The target is peptide-methionine (S)-S-oxide reductase from Paenibacillus, an enzyme that repairs oxidized methionine. The site combines strand residues and part of a helix with neighboring loops rich in glycine and charged side chains.

Target sequence: MSTQHTEYRSQSDEQLTLAMGCFWSPEALFGQFTGVIQTATGYAGGTTSHPTYRELGDHSESIEMTFHPQEISLEQLLCCFWDNHRPDAINGYKGRQYMSILFYRNQQQYEVILRVQQQYAPESLSTEIVPYTDFTEAEERHQKYYLQRKPELFKGWVDHLGNHENLFHSTIGTRLNALSKGHMTWADIIKEWENKELQHVAKRQRHNILEWIQQSSTND

The binder is a 64-residue miniprotein that meets this site with two helices, starting from the sequence: RRLTLDEAKRLYLRRYKAYQAAAKRVVIQGDGSPASVRAYRRTQRQFRRARRRFFRMAERARRQ

The predicted pose of the binder on its target:
């Protein structure tokens, strides 16, 4: 556990990269779902190299997630995307900082994106649907933003997992961020990690994580 | 010669549609012909240029 973050072991796991405004809230939003393995905030969609928060260029604030498609489908994630922002109401006063964008990696993602768009906003041009090219992870202060605003919980889990990097790239880190934003309860997290049918975490890691979840829920 | 904000938005959206179609042909359908690859590169540049113009103009208009 402490020498590595939660391992990502399925060959069929997929990635989705999207923008839907400020990247703090969607990282927490998507972090609540069983089947979402990892999230990161970052920058995508522009042309400049090495974007940062202060030197964003023409990139947009984006998130990238890894998910297990047997536990959550691309279609479900895309429904969440359209249900949770107004593409025509996103206004960026700093160029393209806040945009509605879906980045497709292959034909299957492209076709699913168009199918879901047909249900939500047929013929709309307010969401850019473009090929994936690159994603630059944002600075540490932007990862798991809501979790970091609970310093005792954050520090306790960093210590348990060994370092910040292990927490930021772990599955449990996504759930704790969602919890901290108010999308989940401790009961939701405990129920998920008690479920022996979920295959995204090794059995030994599941037991260790569950024990610390239970301790954290009593202490906070 | 100067575009209005509305004209810049329409140009940006028109260039987006052209880029989207060319990207579909090359990236999704696998059309590697020289003509299709050239169209993909051309529409991508045109889209990025129109995009930069429109968002720059929109930002300037909001400050006034």
């Amino acid at each position: 556990m402490s020498t590595q973050h939660t391992e990502y072991r399925s060959q069929s796991d997929e990635q989705l990269t999207l923008a839907m405004g400020c990247f703090w809230s969607p990282e927490a939003l998507f972090g609540q779902f069983t089947g979402v393995i990892q999230t990161a905030t970052g920058y995508a969609g522009g042309t400049t190299s090495h974007p940062t928060y202060r030197e964003l260029g023409d990139h947009s604030e984006s998130i990238e997630m890894t998910f297990h498609p047997q536990e959550i489908s691309l279609e479900q994630l895309l429904c969440c995307f359209w249900d949770n922002h107004r593409p025509d109401a996103i206004n960026g006063y700093k160029g393209r900082q806040y945009m509605s964008i879906l980045f497709y990696r292959n034909q299957q993602q492209y076709e699913v994106i168009l199918r879901v768009q047909q249900q939500y906003a047929p013929e709309s041009l307010s969401t850019e649907i473009v090929p994936y090219t690159d994603f630059t992870e944002a600075e540490e202060r932007h990862q798991k933003y809501y979790l970091q605003r609970k310093p005792e919980l954050f520090k306790g889990w960093v210590d348990h997992l060994g370092n910040h990097e292990n927490l930021f790239h772990s599955t449990i880190g996504t759930r704790l961020n969602a919890l901290s934003k108010g999308h989940m309860t401790w009961a939701d997290i405990i129920k998920e990690w008690e479920n022996k049918e979920l295959q995204h975490v090794a059995k030994r890691q599941r037991h260790n994580i569950l024990e610390w979840i239970q301790q954290s829920s009593t202490n906070d | 010669r100067r575009l209005t904000l509305d004209e810049a938005k329409r140009l940006y959206l028109r260039r987006y549609k052209a880029y989207q179609a060319a990207a579909k042909r090359v990236v999704i359908q696998g059309d590697g012909s020289p003509a299709s690859v050239r169209a993909y590169r051309r529409t991508q540049r045109q889209f990025r240029r129109a995009r930069r113009r429109f968002f720059r103009m929109a930002e300037r208009a909001r400050r006034q």

All structures and changes in binding described here are computed predictions, not experimental observations.

Trial 1 makes the change F55->L in the binder's second helix, where the phenylalanine rests against target R96 and M99. The calculation disfavors it relative to the starting design. Leucine reaches the same residues, and binder R51 gains a salt bridge to target E128, but binder L13, Y16 and K17 all lose target L125. The smaller side chain may let the binder shift at the first helix's expense.

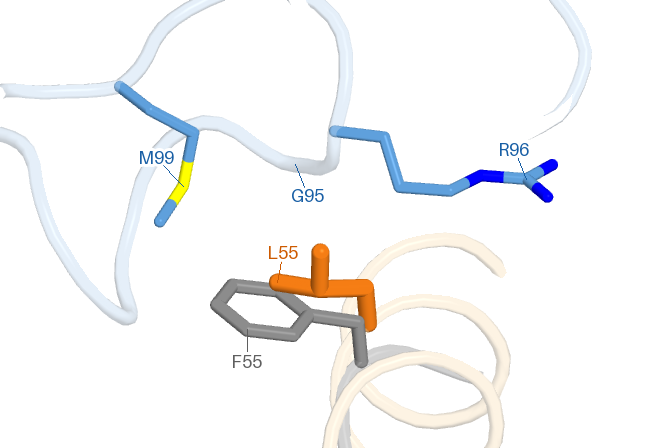
F55->L beside target G95, R96 and M99, with the old side chain gray, the new one orange and target residues blue. Dashes in these pictures mark polar contacts in a single prediction; only those that persist from model to model count as bonds in the text.

Trial 2 tests F47->Y, at a second-helix ring that only grazes target E128. The change is favored, and this variant becomes the current lead. The added hydroxyl forms a hydrogen bond with E128, probably giving the carboxylate a useful partner while preserving the ring's fit.

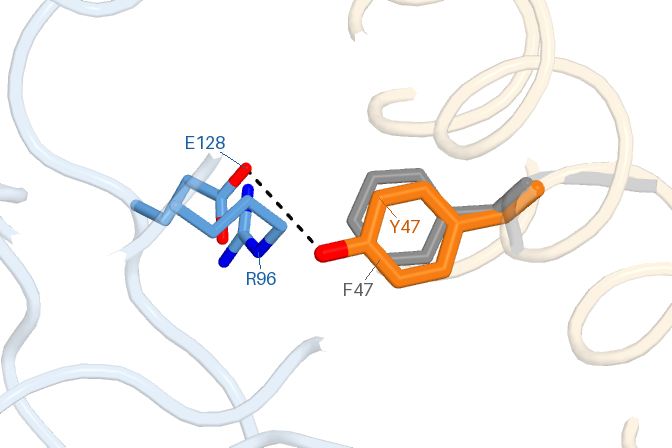
F47->Y with target R96 and E128.

In trial 3, A23->L enlarges a first-helix alanine that sits against target P131. It is strongly disfavored relative to the current lead. Leucine reaches target Y104 as well, but binder Y19 loses target V130 and P131, and binder K24 loses target Y110. The extra bulk seems to prop the helix away from the surface.

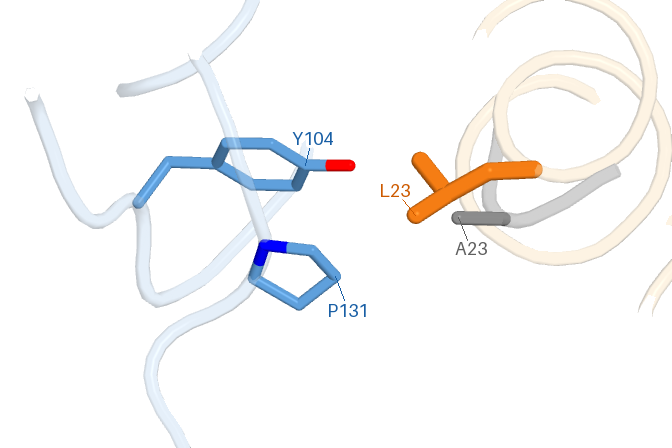
A23->L with target Y104 and P131.

Trial 4 introduces R51->N in the second helix. The arginine hydrogen-bonds to the target's G45 backbone, forms a salt bridge with its D58, and lies against its R96 despite their like charges. The calculation disfavors the replacement. Asparagine retains only the R96 contact, while binder V27 picks up target Y104. A short, neutral side chain apparently cannot replace arginine's polar links.

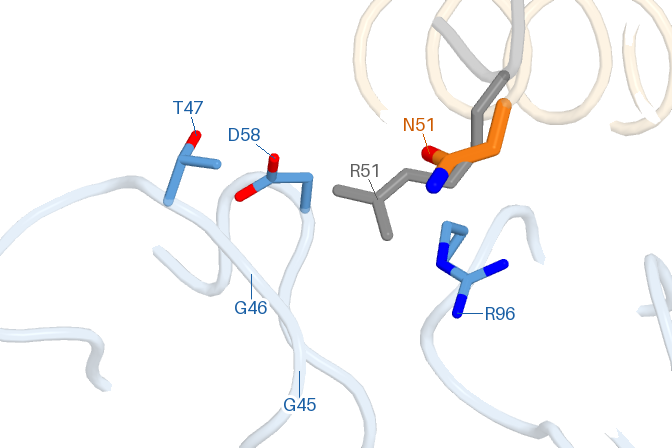
R51->N among target G45, G46, T47, D58 and R96.

Trial 5, Y16->I, replaces a first-helix tyrosine that touches target L125 and E128 and hydrogen-bonds to the target's I129 backbone. This variant is disfavored. Isoleucine keeps only E128, and binder K17 also loses L125, suggesting that the tyrosine's reach and hydroxyl help seat the helix.

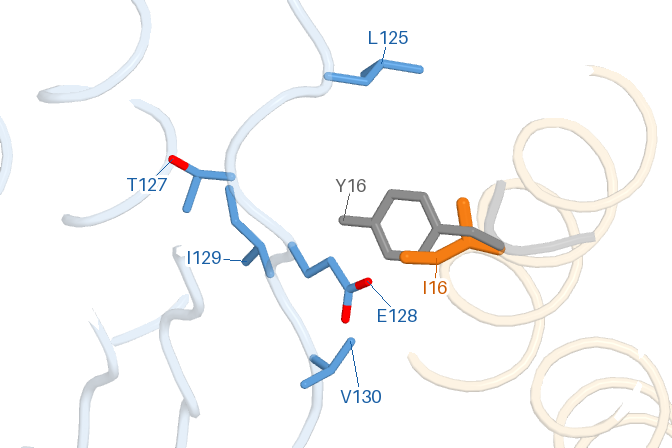
Y16->I with target L125, T127, E128, I129 and V130.

Trial 6 makes I28->Y, where the first helix nestles against target Y104, N106, Q107 and Y110. The calculation favors the current lead over it. Tyrosine gains contact and a hydrogen bond with target E111 but gives up Y104 and N106. The compact isoleucine probably fits this patch better.

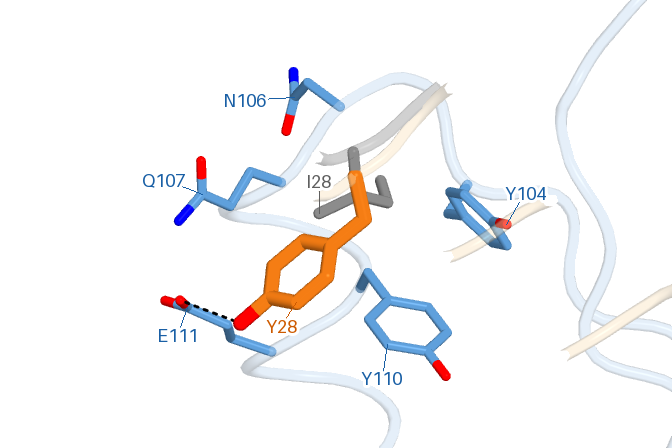
I28->Y with target Y104, N106, Q107, Y110 and E111.

In trial 7, Q20->W replaces a first-helix glutamine in marginal contact with target I129. The change is strongly disfavored. No reliable binding arrangement emerges, so new contacts cannot be assigned, though the indole may be too large for the available space.

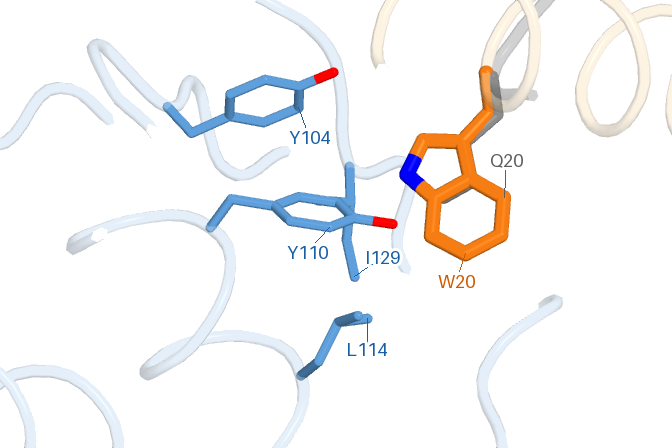
Q20->W near target Y104, Y110, L114 and I129.

Trial 8 tests Y19->L, at a first-helix ring lying over target V130 and P131. The calculation disfavors it by a wide margin. Leucine makes no lasting target contact, and binder I28 loses target N106. Aromatic rings often stack well on proline, and leucine probably lacks the necessary reach and flat face.

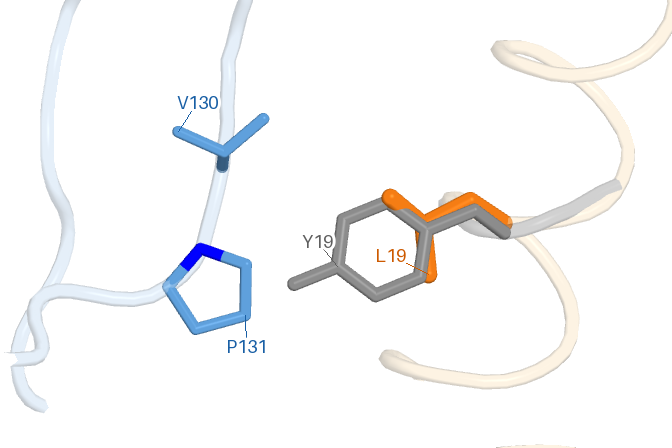
Y19->L with target V130 and P131.

Trial 9, F54->M, alters a second-helix residue with no persistent target contact. It is heavily disfavored, and the binder's placement becomes uncertain. Interface contacts do not explain this; the ring may support the binder's own fold.

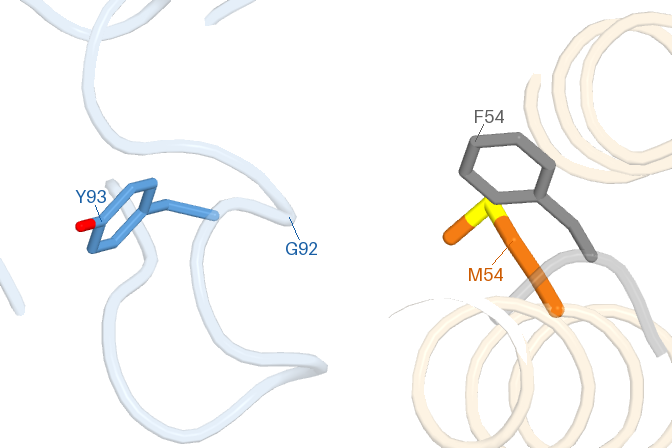
F54->M with target G92 and Y93.

Trial 10 places L5->F early in the first helix, where the leucine does not steadily engage the target. The variant is disfavored. Phenylalanine finds no stable partner on the target either, so the contacts leave the result unexplained.

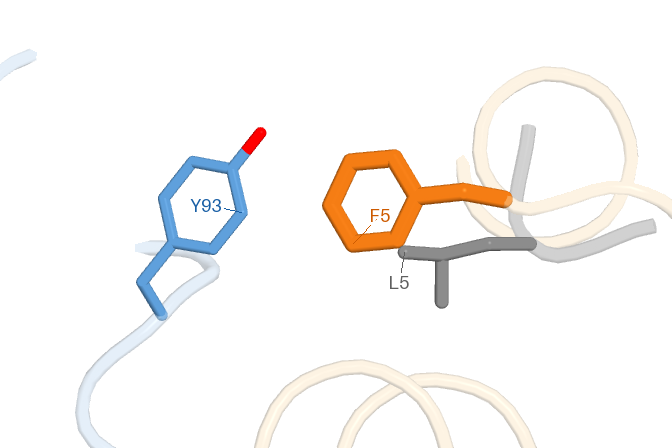
L5->F with target Y93.

Trial 11 repeats F55->L, now in the lead carrying Y47, where the ring contacts target G92, G95, R96 and M99. Here the calculation strongly disfavors it. Leucine loses G95, and binder L13, Y16 and K17 again part from target L125. New contacts from binder R51 to target E128, including a salt bridge, and from binder A58 to target G92 do not compensate. The recurring pattern suggests that F55 helps orient the whole binder.

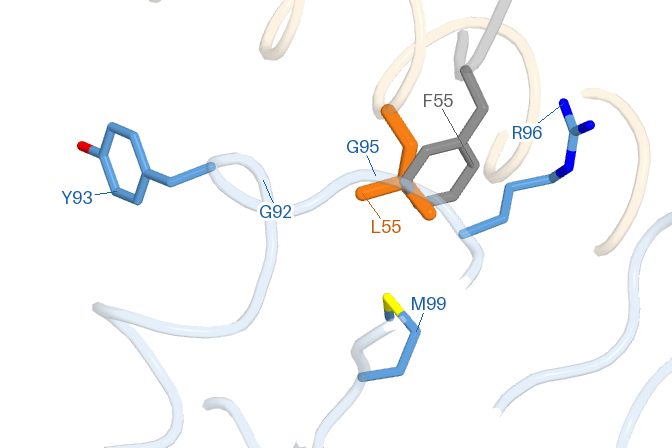
F55->L with target G92, Y93, G95, R96 and M99.

In trial 12, Y16->E puts an acid in place of the tyrosine that meets target L125, E128 and the I129 backbone. It is strongly disfavored, with no dependable model of the complex. Repulsion from E128 may add to the cost of removing the tyrosine, already seen with isoleucine.

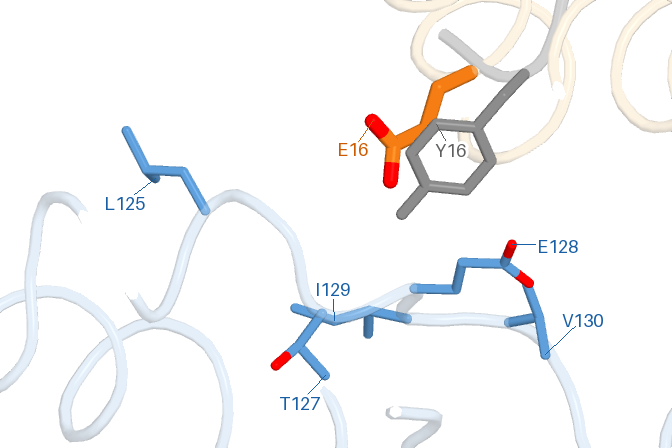
Y16->E with target L125, T127, E128, I129 and V130.

Trial 13 makes F54->L, returning to a phenylalanine without a steady target partner. The calculation heavily disfavors the change and cannot place the binder with confidence. Since neither leucine nor methionine substitutes, hydrophobicity alone seems insufficient, and the ring's shape may matter within the binder.

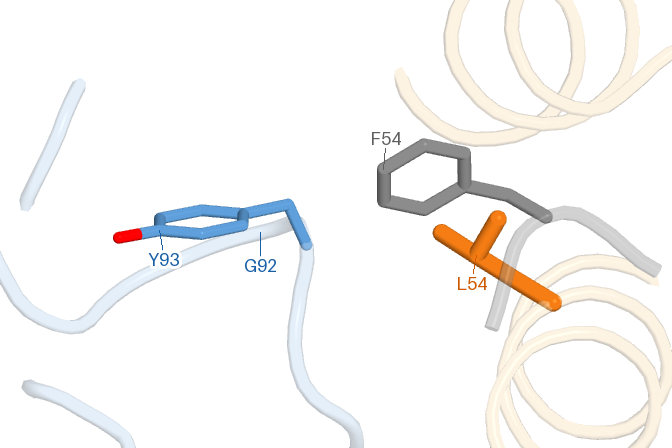
F54->L with target G92 and Y93.

Trial 14 tests Y12->L, at a first-helix tyrosine hydrogen-bonded to target E128. This change is strongly disfavored, and the bound arrangement is unresolved. Leucine has no hydroxyl to offer the carboxylate, a plausible cause.

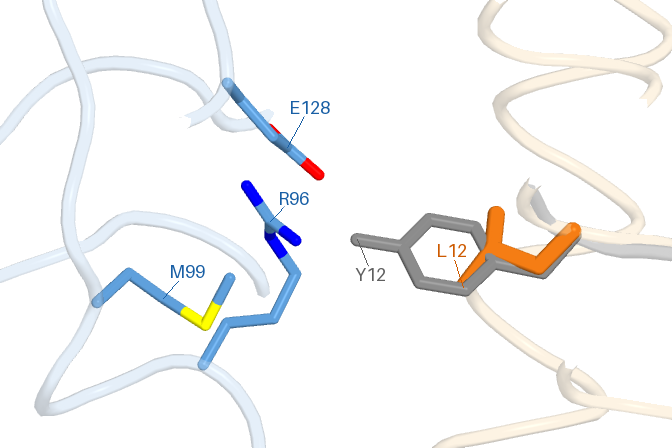
Y12->L, laid onto the earlier design's pose, with target R96, M99 and E128.

Trial 15 replaces the same partner of target E128 through Y12->I. The calculation disfavors it sharply, again without a trustworthy complex. Both aliphatic replacements remove ring and hydroxyl together, so the importance of each remains unknown.

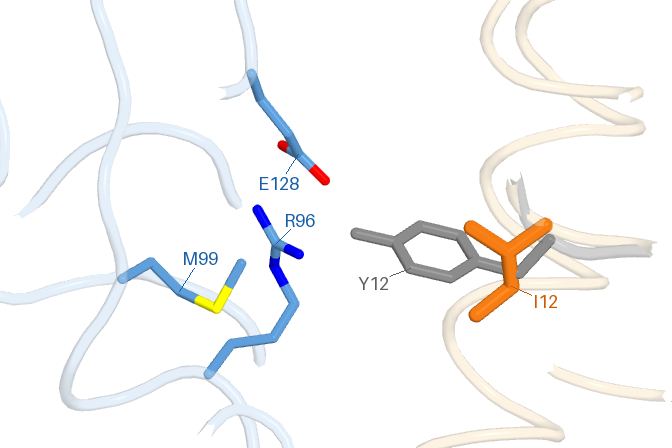
Y12->I, laid onto the earlier design's pose, with target R96, M99 and E128.

Trial 16 introduces R62->S near the end of the second helix. This arginine hydrogen-bonds to the target's G92 backbone in the starting design, but in the current lead only brushes target Y93 and K94. The change is strongly favored and is carried forward alongside Y47. Serine settles against Y93, while binder I28 loses target N106. Removing a long, positive side chain near K94 may ease the approach to this loop, although the modest contact changes do not fully explain so large a gain.

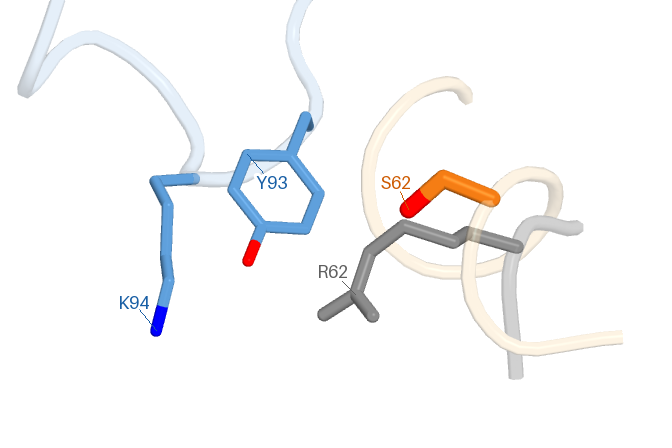
R62->S with target Y93 and K94.

In trial 17, Q20->N shortens the glutamine that lightly touches target I129. It is neither favored nor disfavored, and the current lead keeps Q20. Asparagine hydrogen-bonds to the I129 backbone, and binder S62 to the target's Y93 backbone. These bonds may merely repay the cost of displacing water.

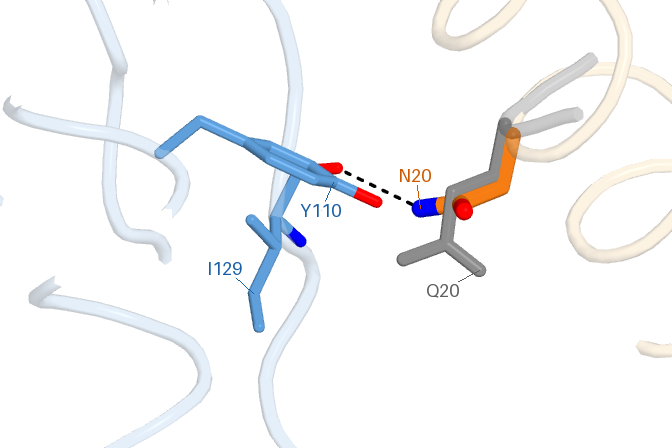
Q20->N with target Y110 and I129.

Trial 18 makes V27->Q, at a first-helix valine touching target P131. The calculation favors it, and it joins the lead. Glutamine keeps the P131 contact, and binder S62 gains a hydrogen bond to the target's Y93 backbone. That bond also appears in trial 17 without net benefit, so the contacts give no clear explanation. Glutamine's greater tendency to form helices may contribute.

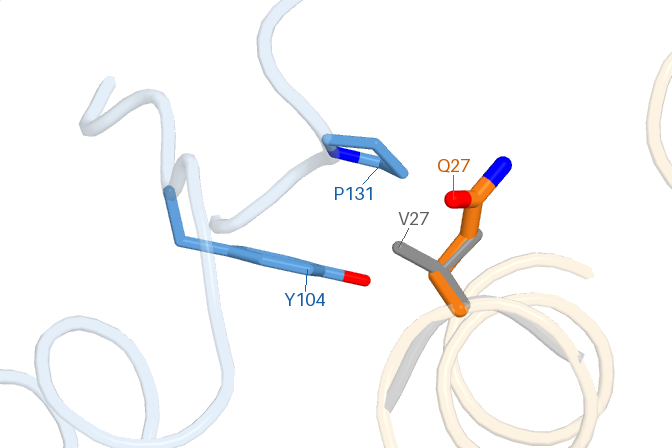
V27->Q with target Y104 and P131.

The best design overall combines F47->Y, R62->S and V27->Q. The calculation strongly favors it over the start and predicts its interface with confidence.

Final sequence: RRLTLDEAKRLYLRRYKAYQAAAKRVQIQGDGSPASVRAYRRTQRQYRRARRRFFRMAERASRQ

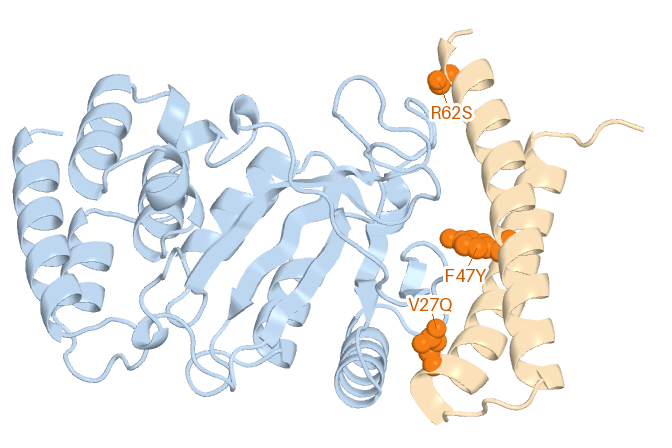
The final complex, with the target pale blue, the binder pale orange and side chains that differ from the start as orange spheres.

The predictions favor a binder that lines the target's E128 to P131 strand with tyrosines. Binder Y12 and Y47 offer hydroxyls to target E128, binder Y16 links target L125 and the I129 backbone, and binder Y19 covers target V130 and P131. Nearby, the preferred binder residues are a small alanine at 23, glutamine over valine at 27, and a compact hydrophobic isoleucine at 28, against target Y104, Q107 and Y110.

At the target's loops, the predictions favor a long, positive binder R51 reaching target G45 and D58, an aromatic binder F55 against target R96 and M99, and a small, polar binder S62 beside target Y93. They argue against aliphatic replacements for the binder's rings at 12, 16, 19, 54 and 55, added bulk at 20, 23 or 28, and an acid at 16. A new hydrogen bond or salt bridge does not by itself improve predicted binding, particularly when existing contacts are lost along the way.